# Tuning a helical minibinder against a bacterial plasmid stabilization protein

The surface that this minibinder covers on its target, a bacterial plasmid stabilization protein, is a stretch of beta strands bordered by loops and a helix. It mixes hydrophobic side chains with positively charged ones. The 91-residue binder meets it mainly through its third helix.

Target sequence: MPVYTVLWEKGTKHDLKTLGRKAAEHIREAVETKLAHDPRQGKQLQGDFKPPLWSYRTGVYRVIYTITDSELVIWVVRVGHRKEVYRKL

Starting binder sequence: HNLSPEARRVHRLVRREERAFRRLVNSKLSLRQALRVARAGIRHYQRAAAIIERYGIHDEKIEEFGRDIYYDLVYILADLEEEEEEAEAAQ

Every structure and every effect on binding described here is a computed estimate, and none has been measured. Each round makes one substitution in the parent sequence, meaning the best design so far, and is judged against that parent.

## Round 1: E86Q

The binder's Glu86, near the end of helix 3, only grazes the target's Arg57 and Arg82. The predicted outcome of E86Q is no real change in binding to the target. Gln86 makes no lasting contact, which suggests that the charge sits too far out to contribute much. The parent sequence keeps Glu86.

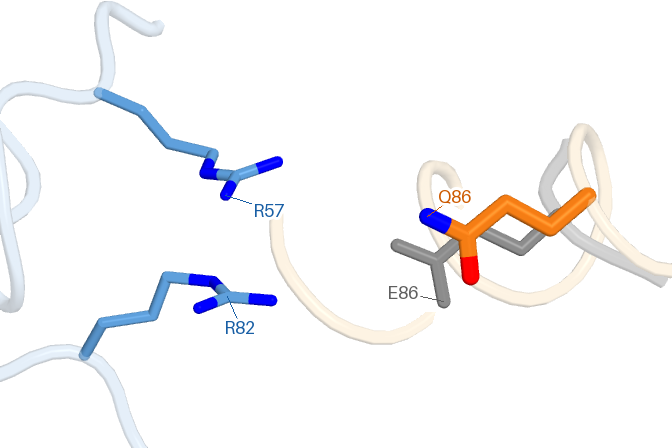
E86Q is shown near the target's Arg57 and Arg82, with the old side chain in gray, the new one in orange and target residues in blue. Only one of the repeated predictions is pictured each time, with dashes for its possible hydrogen bonds; the discussion ignores those that don't recur across predictions.

## Round 2: E82M

One turn back along the helix, the binder's Glu82 forms salt bridges with the target's Arg57, Arg62 and Arg82. E82M is predicted to weaken binding. Met82 rests against Arg57 but cannot balance its charge, and the binder's Val74 gains a contact with the target's Ile64. The new packing probably fails to repay the lost salt bridges, and Glu82 stays.

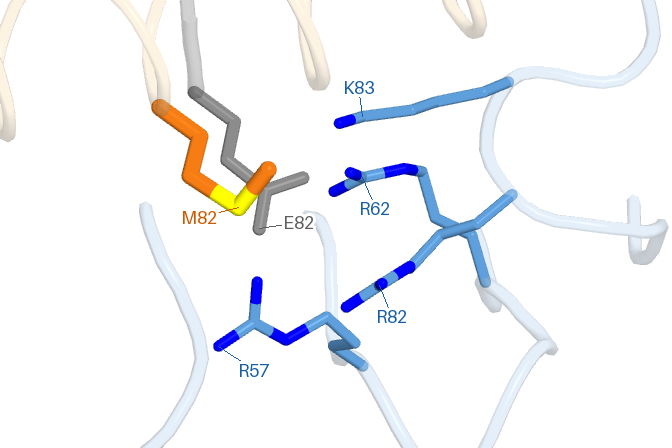
E82M is shown with the target's Arg57, Arg62, Arg82 and Lys83.

## Round 3: Y75F

Tyr75, in the middle of binder helix 3, lies against the target's Arg62, Ile64, Arg78, Val79, Gly80 and His81, and hydrogen bonds to the backbone of the last two. In silico, Y75F should raise affinity for the target by a large margin.

Phe75 gives up the hydrogen bonds but keeps the same packing partners, and the binder's Val74 now meets the target's Ile64. A buried hydroxyl must shed its water and find precise geometry, so its hydrogen bonds do not always cover their cost. The plain ring plausibly settles here more easily. Y75F enters the parent sequence.

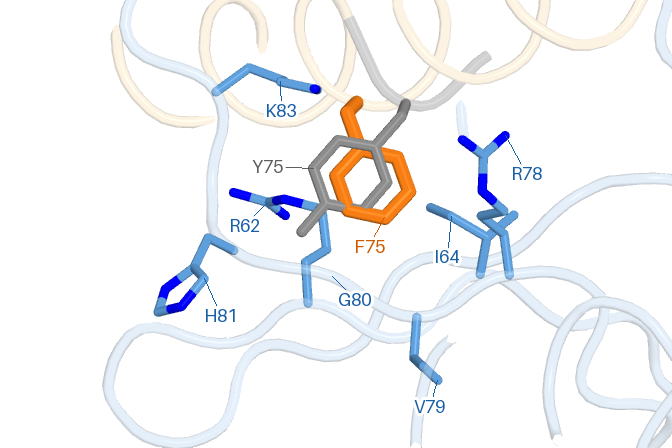
Y75F is shown with the target's Arg62, Ile64 and Arg78 through His81.

## Round 4: L77S

Leu77 on binder helix 3 touches Phe49 in a target loop. The computed outcome of L77S is a loss of binding to the target. Ser77 has no stable partner, and the binder's Glu81 loses its hydrogen bond to the backbone of the target's Gln46. Although the binder's Asp79 and Leu80 pick up contacts with the target's Lys83 and Tyr86, respectively, serine is probably too short to hold the loop. Leu77 is retained.

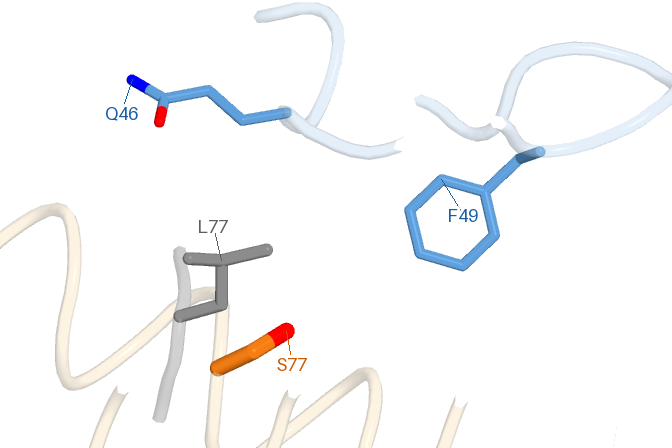
L77S is shown with the target's Gln46 and Phe49.

## Round 5: Y71W

The binder's Tyr71, one turn before Phe75, leans on the target's strand residues Val77 and Arg78. Y71W improves predicted binding. Trp71 keeps both contacts and also reaches the target's Leu53, which the binder's Val74 no longer touches. Elsewhere, the binder's Asp79 gains contact with the target's Tyr86, while the binder's Arg39 loses a hydrogen bond to the target's Gln46. The larger ring likely helps by covering more hydrophobic surface. Y71W joins Y75F in the parent sequence.

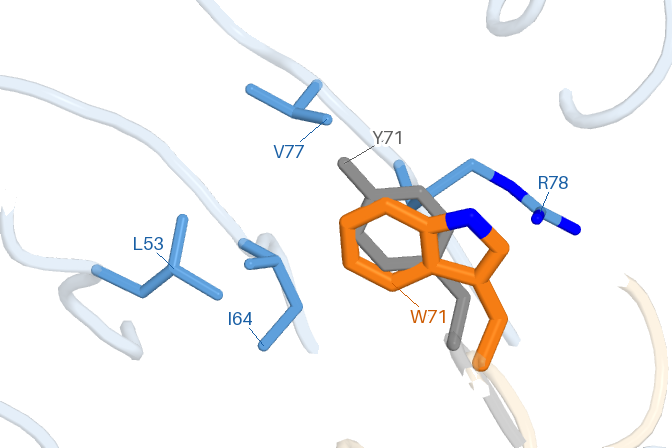
Y71W is shown with the target's Leu53, Ile64, Val77 and Arg78.

## Round 6: F21Y

Phe21, on binder helix 1, contacts the target's Leu89. In silico, F21Y should not alter affinity for the target. Tyr21 has no persistent contact. The binder's Arg39 regains its hydrogen bond to the target's Gln46, and the binder's Asp79 leaves the target's Tyr86. The Leu89 contact may be worth little, and the parent sequence is unchanged.

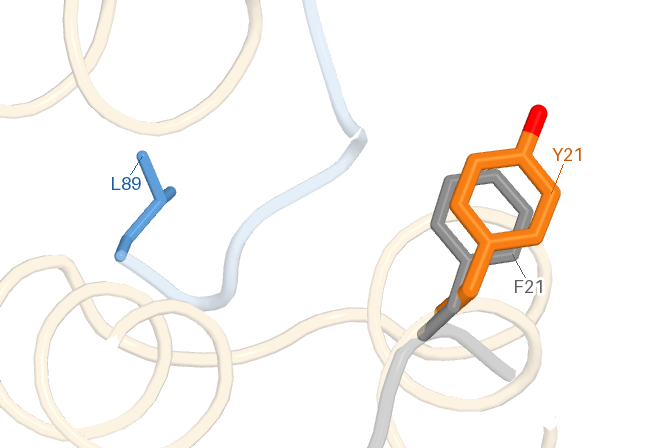
F21Y is shown with the target's Leu89.

## Round 7: D68E

Asp68, early in binder helix 3, has no regular contact with the target. The modelled outcome of D68E is essentially unchanged binding. The longer Glu68 does reach the target's Arg78 to form a salt bridge. Such a pair may gain little when water competes for both charges and a flexible side chain must be held still. Asp68 stays.

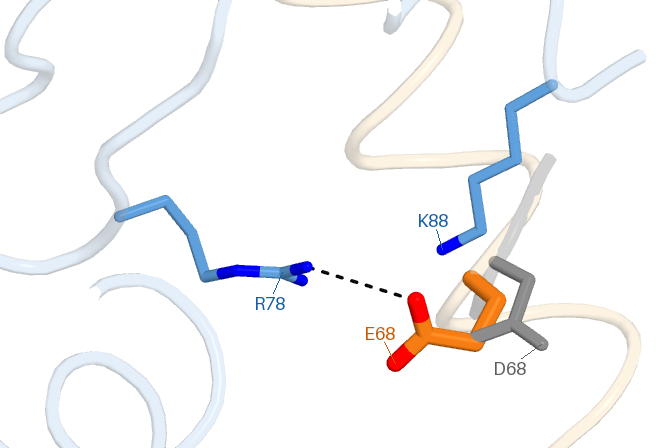
D68E is shown with the target's Arg78 and Lys88.

## Round 8: L77Q

This substitution puts glutamine in place of the binder's Leu77, which rests on the target's Phe49. L77Q is expected to have no appreciable effect on binding. Gln77 hydrogen bonds to the backbone of the target's Gln46. The binder's Arg39 also engages that glutamine, and the binder's Val74 takes up contact with Phe49. Unlike serine, glutamine seems long enough to keep a hold on the loop. With no gain, the parent sequence keeps Leu77.

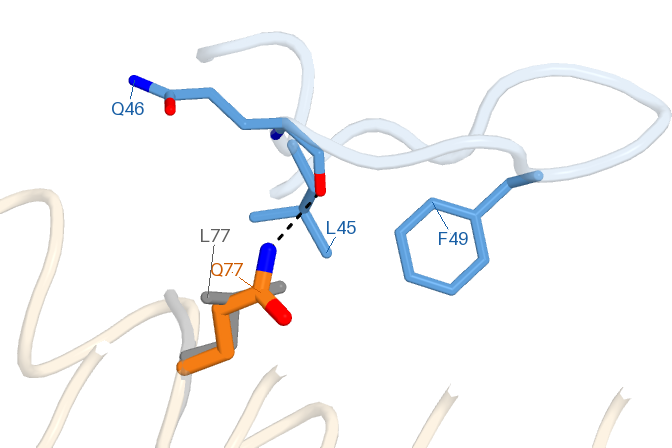
L77Q is shown with the target's Leu45, Gln46 and Phe49.

## Round 9: E82D

In the current parent sequence, Glu82 lies along the target's Arg57 and forms salt bridges with it and Arg62. In silico, E82D should leave affinity about where it is. Asp82 keeps the bridge to Arg62 and trades Arg57 for the target's Lys43. Read alongside E82M, this suggests that negative charge matters more here than length or the exact partner. E82D is not carried forward.

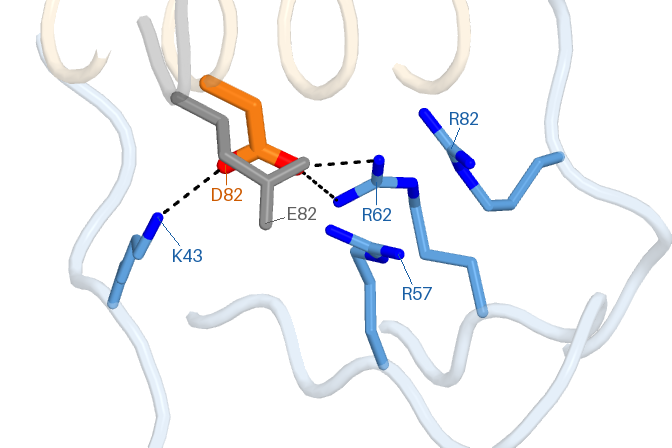
E82D is shown with the target's Lys43, Arg57, Arg62 and Arg82.

## Round 10: E81S

Glu81 on binder helix 3 sits against the target's Leu45 and Gln46 and hydrogen bonds to the latter's backbone. The predicted outcome of E81S is no real change in binding. Ser81 loses these contacts, but the binder's own Gln46 bonds to the backbone of the target's Asp48, and the binder's Asp72 and Phe75 engage the target's Lys83. These gains may offset the loss. Glu81 remains.

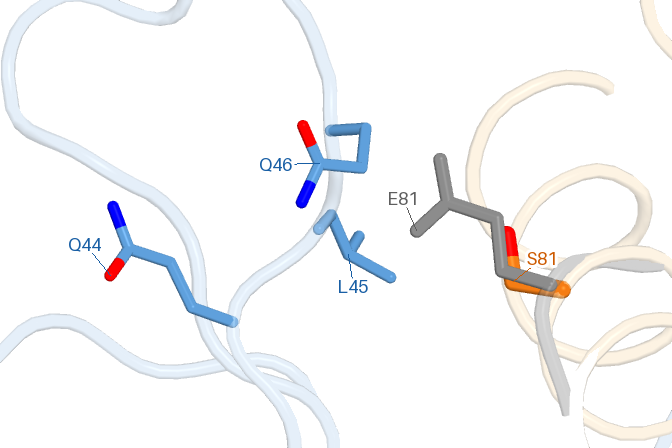
E81S is shown with the target's Gln44, Leu45 and Gln46.

## Round 11: E85K

Glu85, late in binder helix 3, touches the target's Lys43 and forms a salt bridge with it. E85K has no clear effect on computed binding. Lys85 still lies against Lys43, despite their like charges. Water may screen the repulsion at this end of the interface, though the contacts alone do not explain the tolerance. The substitution is set aside.

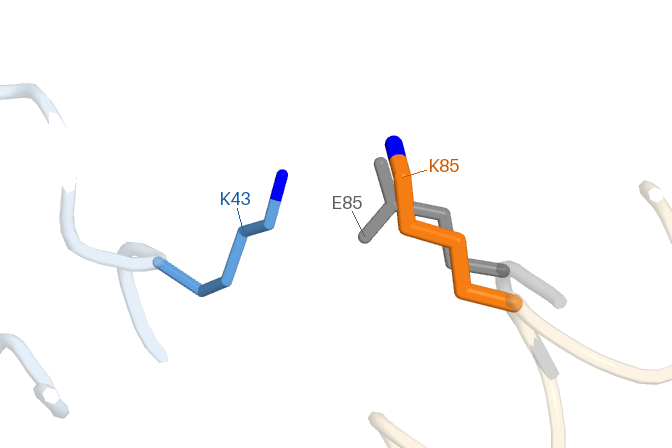
E85K is shown with the target's Lys43.

## Round 12: F21A

Here the binder's Phe21, whose ring meets the target's Leu89, is cut back to alanine. In silico, F21A should make little difference to affinity. Ala21 still touches Leu89, so the ring appears dispensable at the interface. The parent sequence keeps Phe21.

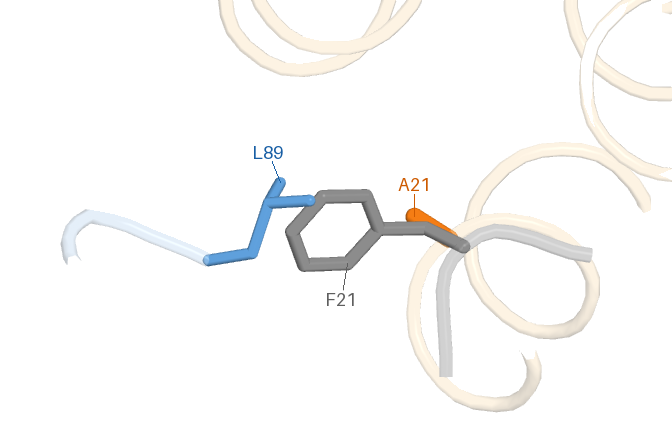
F21A is shown with the target's Leu89.

## Round 13: A78D

Ala78 on binder helix 3 is tucked against the target's Arg62. The expected outcome of A78D is binding much like the parent's. Asp78 touches the target's Leu45, hydrogen bonds to its Ser55 and forms a salt bridge with its Arg57. The binder also gains packing against the target's Phe49 and Lys83. However, the binder's Glu82 loses its own bridge to Arg57, so the new acid may largely take over an existing interaction. Ala78 stays.

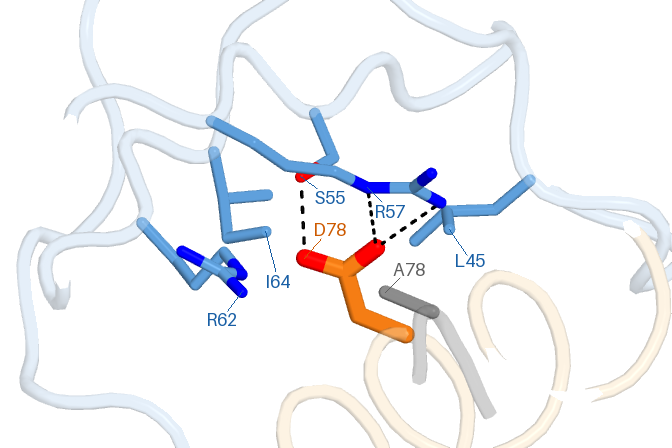
A78D is shown with the target's Leu45, Ser55, Arg57, Arg62 and Ile64.

## Round 14: F75T

The binder's Phe75 now nestles among the target's Arg62, Ile64, Arg78, Val79, Gly80 and Val85. F75T weakens predicted binding. Thr75 only brushes Arg62, Ile64 and Arg78, probably leaving much of the ring's space unfilled. The binder gains a salt bridge from Asp72 to the target's Arg78 and a contact from Val74 to the target's Leu53, but these apparently do not compensate. Phe75 is retained.

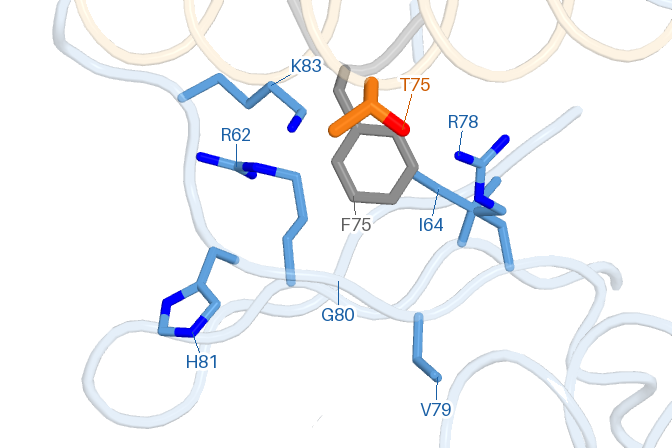
F75T is shown with the target's Arg62, Ile64 and Arg78 through His81.

## Round 15: E85Q

This substitution neutralizes the binder's Glu85, the salt bridge partner of the target's Lys43. In silico, E85Q should not shift affinity for the target. Gln85 stays against Lys43 without the bridge, while the binder's Asp72, Phe75 and Ile76 gain contacts with the target's Lys83. As with E85K, the charge at this position seems to matter little. The parent sequence is unchanged.

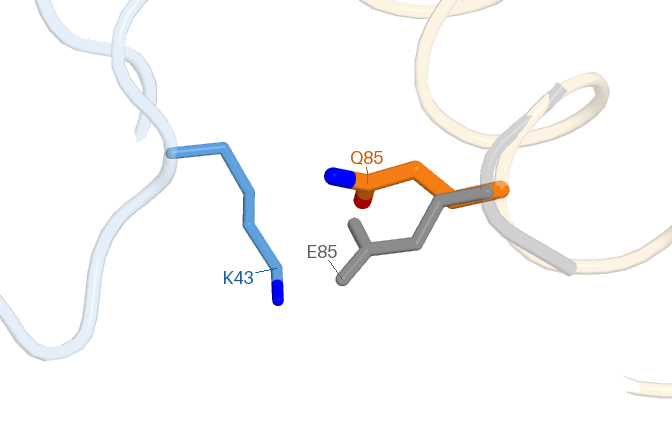
E85Q is shown with the target's Lys43.

## Round 16: F21L

Leucine replaces the binder's Phe21, which touches the target's Leu89. The computed outcome of F21L is no real change in binding. Leu21 makes no sustained contact with the target. Tyrosine, alanine and leucine all fare about as well as phenylalanine, which suggests that this position is peripheral. Phe21 stays.

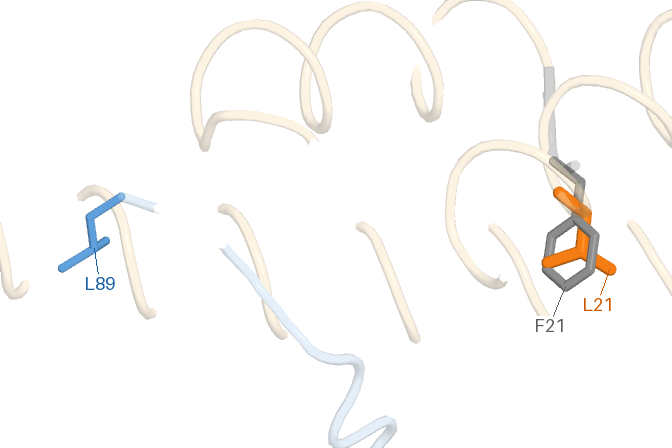
F21L is shown with the target's Leu89.

## The resulting design

The best design carries Y75F and Y71W. It is predicted to bind far better than the starting sequence, and its interface is modelled with confidence.

Final binder sequence: HNLSPEARRVHRLVRREERAFRRLVNSKLSLRQALRVARAGIRHYQRAAAIIERYGIHDEKIEEFGRDIYWDLVFILADLEEEEEEAEAAQ

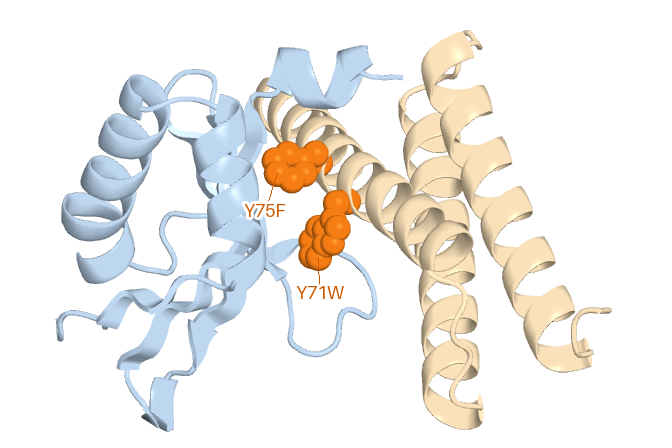
The final complex is shown with the target in pale blue, the binder in pale orange and the substituted side chains, Trp71 and Phe75, as orange spheres.

## What this target wants from a binder

The predictions favor a helix that presents two aromatic side chains to the target's strands. At binder position 75, phenylalanine does best among the residues tried, fitting against the target's Arg62, Ile64 and Arg78 through Gly80. At position 71, tryptophan does better than tyrosine and spans the target's Leu53, Val77 and Arg78.

They also favor an acid at binder position 82, either glutamate or aspartate, facing the positive patch around the target's Arg62. Position 77 appears to need enough length to reach the target's loop at Gln46 and Phe49, which both leucine and glutamine provide. The binder's Ile42, Val74 and Asp79 also contact the target, but their preferences are untested.

The substitutions tried at binder positions 21, 68, 78, 81, 85 and 86 leave predicted binding about the same, even when they add a salt bridge. What the predictions disfavor is tyrosine's hydroxyl or a small side chain such as threonine at 75, a residue as short as serine at 77, and the loss of negative charge at 82.